A tyrosine on an exposed β-strand is the landmark of this site on HypA, a nickel metallochaperone of hydrogenase maturation from Flavobacteriales. The starting design, a 66-residue minibinder, pairs its first strand with that target strand and surrounds the tyrosine with side chains from its own strand and helix. All structures here are modeled, and every effect on binding is a computed estimate that no experiment has tested.

Target sequence: MHEIYLIRNTFERIEEEFPEKFKRVSEIHLKVGLLSNVQPILITNAFKAFVMEFPEYYNTQLIVDTLDVIIECECGAKTVIEKNRFVCKSCNKPCRNIIQGEELYINEIKFNNNNEYN

Starting binder: QRPFALESDDPDVSLVLFFFRDAAGRRAVALATYERDASGRWELASVDEPEARRMAERVLARLRRQ

Backbone model:
């Protein structure tokens, strides 16, 4: 249920930024970092609940992609983290300089052509 | 890949909606605007919530890797 507020805030902000287009939104592309504390299934279920309450978005598609956790070591190497092992693969030192994976953001919105009533 | 693009809109401007936790620990939403300069390099033009700037800079680095 907490994810429903993320979805509501998303659509409120889309309406603020695109007041003449927001009812024509056809796709929303959400990036979910593995360390964002949001799970794709939970956000997808929240979206379904939102559409039940706000039918103007019935045909809107939510596309959820995950972002791997990437650290950057002082040695300059970048490591994709697996199984929460925060260690640089190059120099084998612990590293918590996270450069990707904590984010939760929408980076693409598509709109239908003309939404005129016929 | 554009971070928050409208089809047929300006390809040199991208908008990203960030979800972050504010100083009180509550979830909040910020809008970041990115602009591509004459050389084709993405820059962070604005963030409407200062607390989201760090994450907006991370996305800038991702944009530049495209």
């Amino acid at each position: 249920m907490h994810e429903i507020y993320l979805i509501r805030n998303t659509f409120e902000r889309i309406e603020e930024e695109f007041p003449e287009k927001f009812k024509r939104v056809s796709e929303i592309h959400l990036k979910v970092g593995l360390l964002s504390n949001v799970q794709p299934i939970l956000i997808t279920n929240a979206f379904k609940a939102f559409v039940m309450e706000f039918p103007e978005y019935y045909n809107t598609q939510l596309i959820v992609d995950t972002l791997d956790v990437i650290i950057e070591c002082e040695c300059g190497a970048k490591t994709v983290i697996e199984k929460n092992r925060f260690v640089c693969k190059s120099c084998n030192k612990p590293c918590r300089n996270i450069i990707q994976g904590e984010e939760l953001y929408i980076n693409e919105i598509k709109f239908n052509n003309n939404n005129e009533y016929n | 890949q554009r971070p928050f693009a409208l089809e047929s809109d300006d390809p040199d401007v991208s908008l990203v909606l960030f979800f972050f936790r504010d100083a009180a620990g509550r979830r909040a939403v910020a809008l970041a605007t990115y602009e591509r300069d004459a050389s084709g390099r993405w820059e962070l033009a604005s963030v409407d919530e200062p607390e989201a700037r760090r994450m907006a800079e991370r996305v800038l680095a991702r944009l530049r890797r495209q």

The tyrosine is target Y105. To one side lies the target helix bearing R13 and E17, and to the other the target loop from I98 to E103. Each step mutates the running best binder, initially the starting design, and only improvements are carried forward.

Step 1, R58Y, is predicted to be damaging. In the binder helix, R58 forms a salt bridge with target E102 and a hydrogen bond to the backbone of target I98. The variant cannot be placed reliably, so the tyrosine's contacts are unknown, but a bulky, rigid ring may fit poorly against this loop.

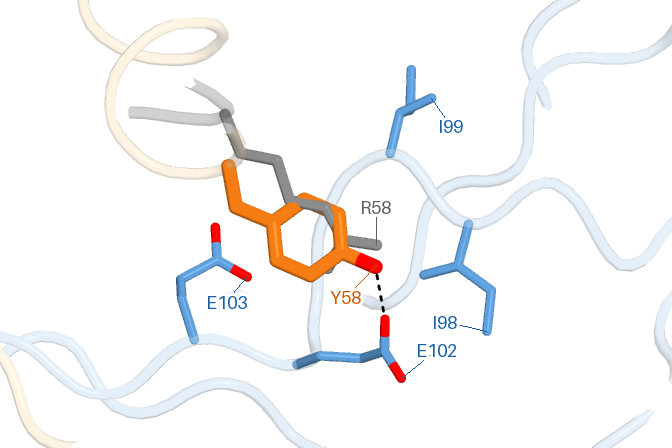
R58Y beside target I98, I99, E102 and E103, with the old side chain gray, the new one orange and target residues blue. Only one of the repeated predictions is pictured each time, with dashes for its possible hydrogen bonds; the text goes by what most predictions agree on, which may be fewer bonds.

Step 2, F4N/R62Q, is predicted to be neutral. Binder loop position 4 gives up its packing against target N107 and I109 and only grazes target F18, against which binder A5 now rests. In the binder helix, position 62 trades a hydrogen bond to target Q100 for one to target Y105. The changes may be individually small or may cancel.

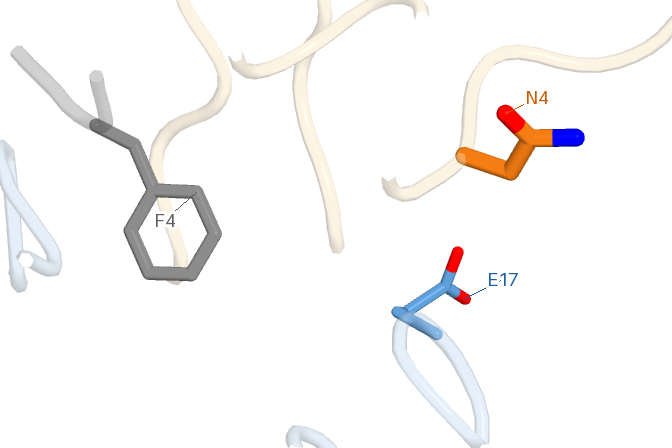
F4N near target E17, with the old binder laid onto the new pose.

Step 3, F19K/R58Q, gives a far poorer predicted binder. On the binder's first strand, F19 nestles among target L6, T10, L104, Y105 and I106. Lysine would bring a charge into this largely nonpolar patch, while glutamine forfeits the salt bridge of binder R58. No dependable pose emerges, and neither mutation can be blamed alone.

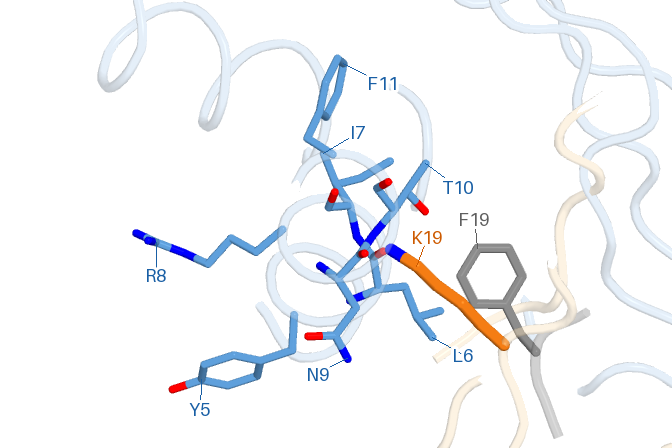
F19K laid onto the earlier pose, beside target residues Y5 through F11.

In step 4, L17P, predicted affinity is much lower. Binder L17 lies against target R13, and its backbone hydrogen-bonds to that of target I106. Proline lacks an amide hydrogen and distorts β-strands, so it probably disrupts the pairing, although the variant's placement is uncertain.

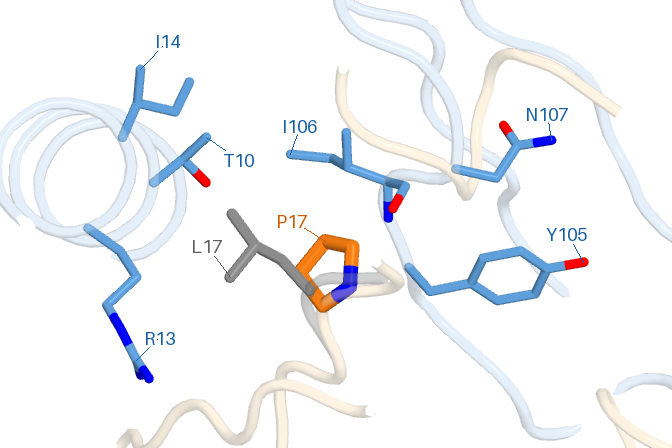
L17P laid onto the earlier pose, near target R13, Y105, I106 and N107.

Step 5, F4Y/V16N, is predicted to be deleterious. Tyrosine adds a hydroxyl to the ring that meets target N107 and I109. Asparagine replaces a strand-favoring valine that lies against target Y105 and N107. The polar strand substitution is a plausible cause, but the mutations come together and yield no trustworthy pose.

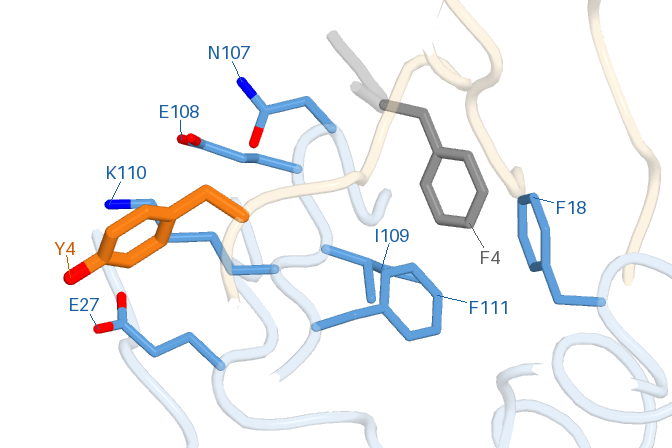
F4Y laid onto the earlier pose, near target F18, N107, I109 and F111.

Step 6, V16E, is predicted to be severely damaging. The glutamate's contacts cannot be assigned, but this change alone suffices for a large loss. Together with step 5, it suggests that the surface at target Y105 and N107 prefers a nonpolar, β-branched neighbor.

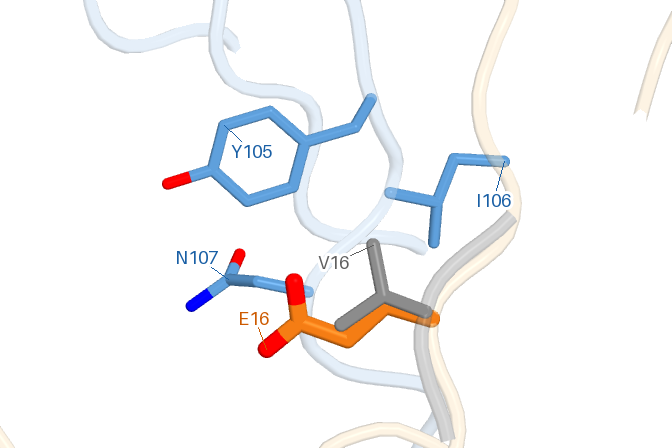
V16E beside target Y105, I106 and N107.

Step 7, F4R, is predicted to be tolerated, with no gain. Arginine finds no lasting partner to replace the ring's contacts with target N107 and I109. As in step 2, that packing appears dispensable.

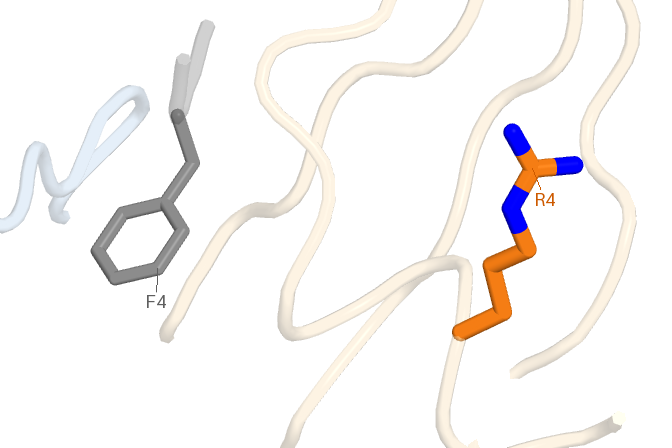
F4R, with the old binder laid onto the new pose and no target residue close enough to draw.

Step 8, P3K/R58T, leaves predicted affinity about the same. Binder loop position 3 loses a glancing contact with target N107. Threonine only brushes target I99 and E103, without the arginine's salt bridge or hydrogen bond. Unless the lysine compensates, those bonds matter little, which points to the tyrosine itself as the trouble in step 1.

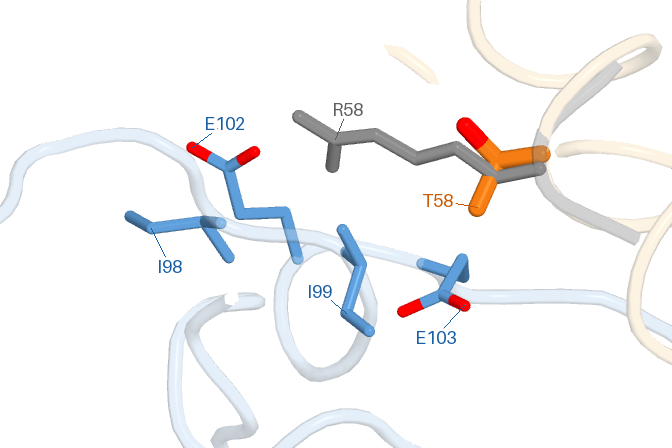
R58T beside target I98, I99, E102 and E103.

Step 9, P3N/R62H, produces a poorer predicted binder. It replaces the proline near target N107 and the arginine bonded to target Q100. Both positions have accepted other residues, and without a reliable pose the contacts leave this loss unexplained.

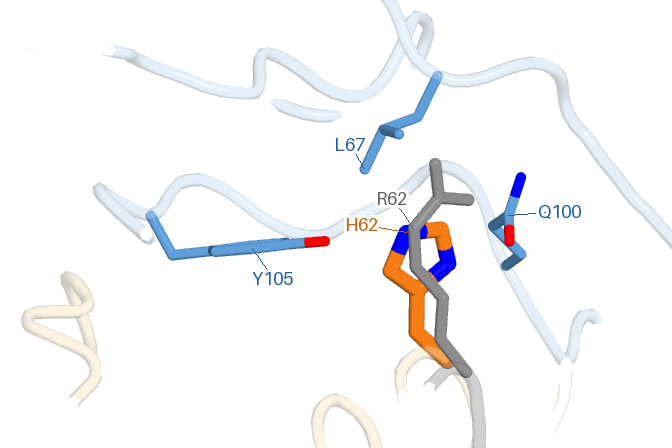
R62H beside target L67, Q100 and Y105.

Step 10, F4S, is predicted to be beneficial and becomes the running best. Serine abandons the packing against target N107 and I109 and makes no persistent contact. A small side chain may suit the binder loop, but the contacts do not explain why serine outperforms arginine.

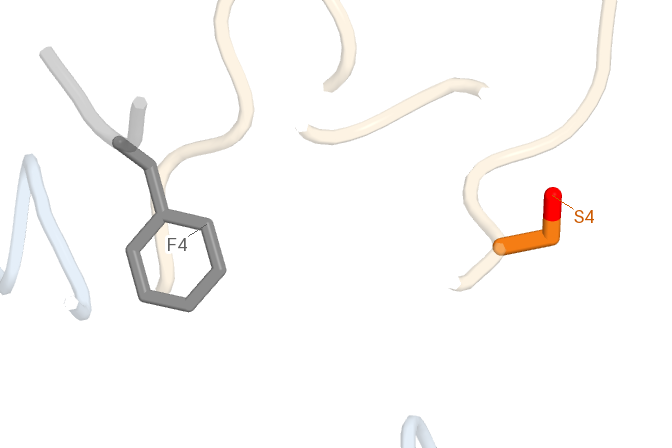
F4S, with the old binder laid onto the new pose and no target residue within drawing range.

With step 11, L17K/A30V, predicted affinity falls steeply. In the running best, L17 meets target I106 through both backbone and side chain, while A30, on the binder's second strand, just reaches target R13. Lysine could be repelled by that arginine, and valine could crowd its surroundings. The variant has no well-defined pose to distinguish these possibilities.

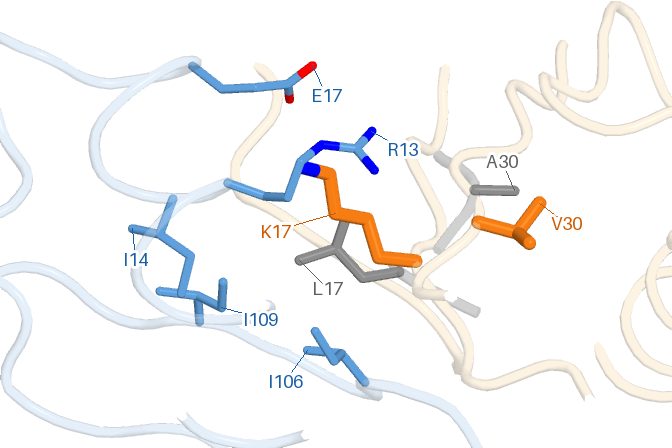
L17K/A30V near target R13, I14, E17, I106 and I109.

Step 12, V29I, is predicted to be advantageous and is kept. This second-strand position retains its packing and backbone hydrogen bond with target R13, and now also reaches target N9. The extra carbon probably covers the target helix better while preserving β-branching, even though binder F19 loses contact with target T10.

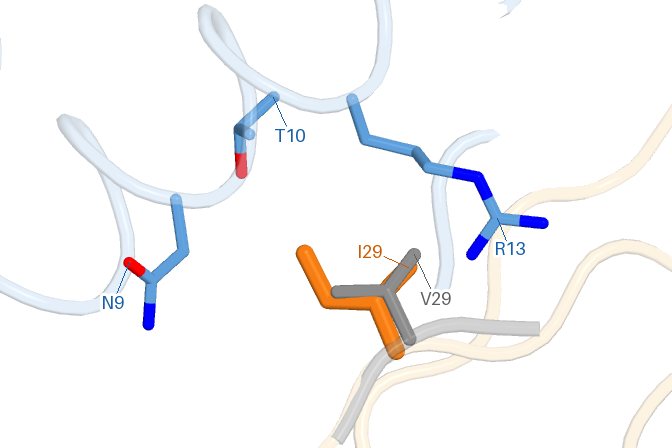
V29I beside target N9, T10 and R13.

Step 13, L17F, is predicted to be neutral, so leucine stays. The backbone bond to target I106 survives, and the ring extends the packing from target R13 to E17, I106 and I109. Meanwhile binder E7 loses its salt bridge with target K21 and its contact with target F111, which may offset the gain.

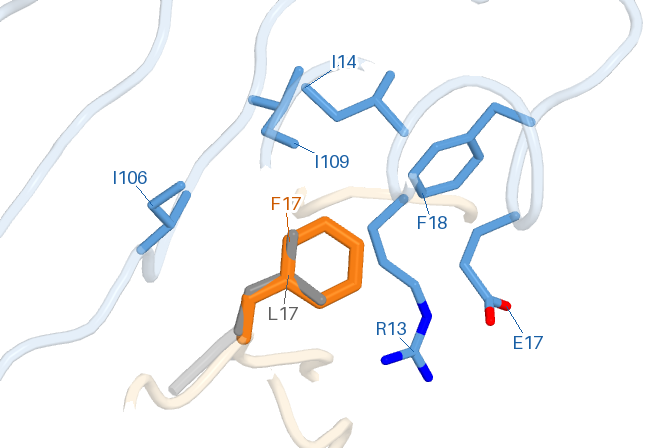
L17F among target R13, E17, I106 and I109.

Step 14, S14R/F18M, gives a better predicted binder, and both first-strand mutations are retained. Arginine lightly touches target N107, where serine had no stable partner. Methionine skims target L104 and Y105, replacing the ring's firmer contact with the tyrosine. Binder R65 moves away from the like charge of target K78, but binder R62 approaches target K31. These modest shifts do not reveal which mutation helps.

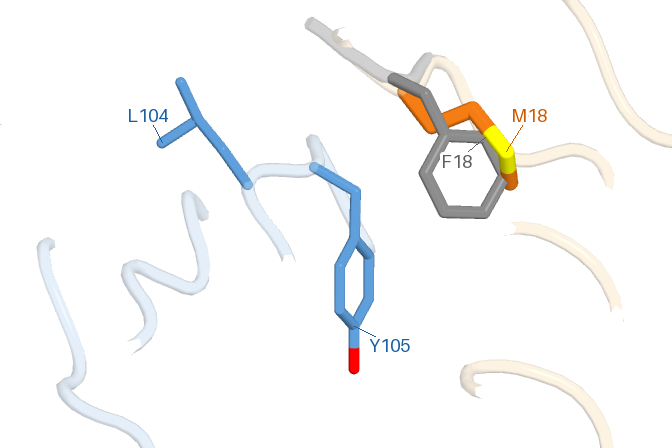
F18M beside target L104 and Y105.

In step 15, E7D/R62D, predicted affinity is higher, and the pair joins the running best. The shorter acid at binder loop position 7 loses the salt bridge with target K21. Binder position 62 leaves target L67 and Q100, sheds its positive charge near target K31, and hydrogen-bonds to target Y105, though close to the acidic target E103. Binder R14 gains a hydrogen bond to target N107, and binder R58 and R65 engage target I99. The benefit may lie in this wider rearrangement, since a bond to the tyrosine brings no net gain in step 2.

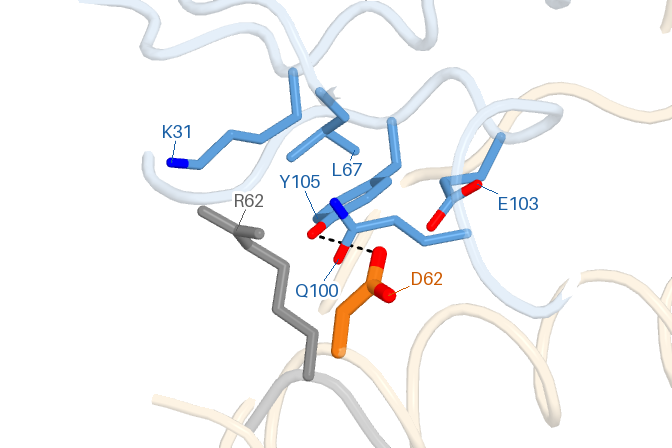
R62D among target K31, L67, Q100, E103 and Y105.

Step 16, A30K, is predicted to be strongly deleterious. Lysine, like alanine, makes only marginal contact with target R13. Elsewhere binder R27 loses its packing on target L6 and binder R58 on target I99, while binder F19 gains some on target Y105 and I106. These exchanges hardly explain so large a loss, but a need for a small residue here would also fit step 11.

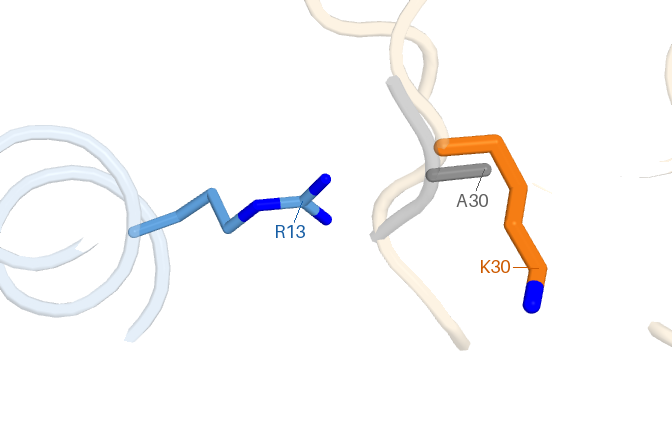
A30K beside target R13.

Step 17, P3S, is predicted to be tolerated without benefit and is not kept. Neither residue holds a contact with the target. Binder R58 regains its hydrogen bond to the backbone of target I98 as binder R65 loses its own to target I99, apparently an even trade.

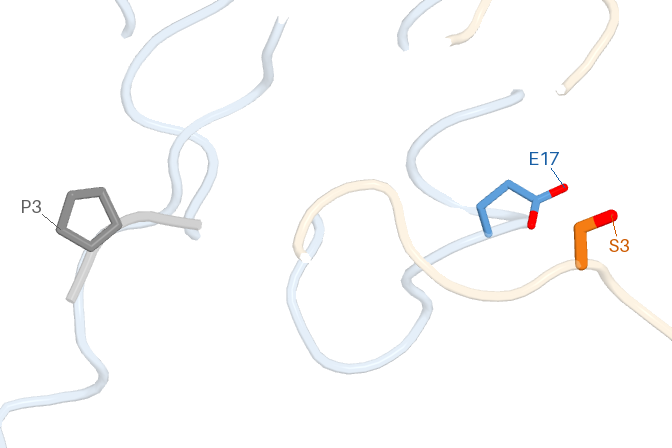
P3S near target E17, with the old binder laid onto the new pose.

The overall best design is that of step 15, carrying F4S/E7D/S14R/F18M/V29I/R62D. It is a far better predicted binder than the start, and its interface is modeled with confidence.

Final binder: QRPSALDSDDPDVRLVLMFFRDAAGRRAIALATYERDASGRWELASVDEPEARRMAERVLADLRRQ

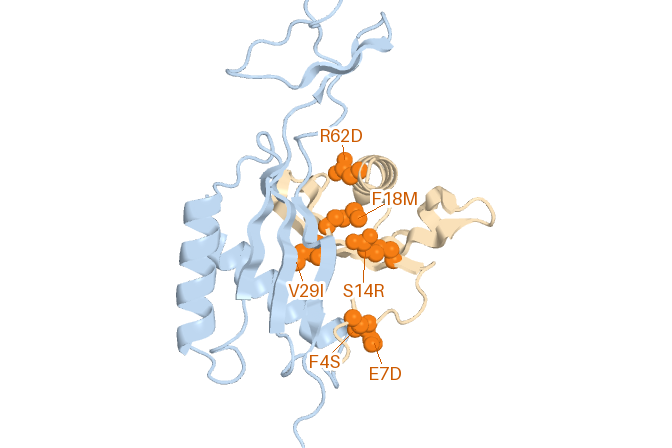
The final complex, with the target pale blue, the binder pale orange and side chains that differ from the start as orange spheres.

The predictions favor a binder strand whose backbone pairs with target L104 and I106 and whose side chains are nonpolar: valine at 16, leucine or phenylalanine at 17, and phenylalanine at 19. Binder V16, M18 and V59 enclose target Y105, with D62 hydrogen-bonding to it, while binder R14 bonds to target N107. Along the target helix, they favor isoleucine at binder position 29 and a small alanine at 30, in a design that also sets L31 against target E17 and pairs D48 with target R13.

Binder M55, R58 and R65 cover the target loop, where threonine appears acceptable at position 58 but tyrosine does not. The binder's N-terminal loop seems to need little target contact, and serine is the preferred residue tried at position 4. The changes the predictions most disfavor are proline in the paired strand, a charge at binder position 16 or 30, and probably a charge at 17 or 19.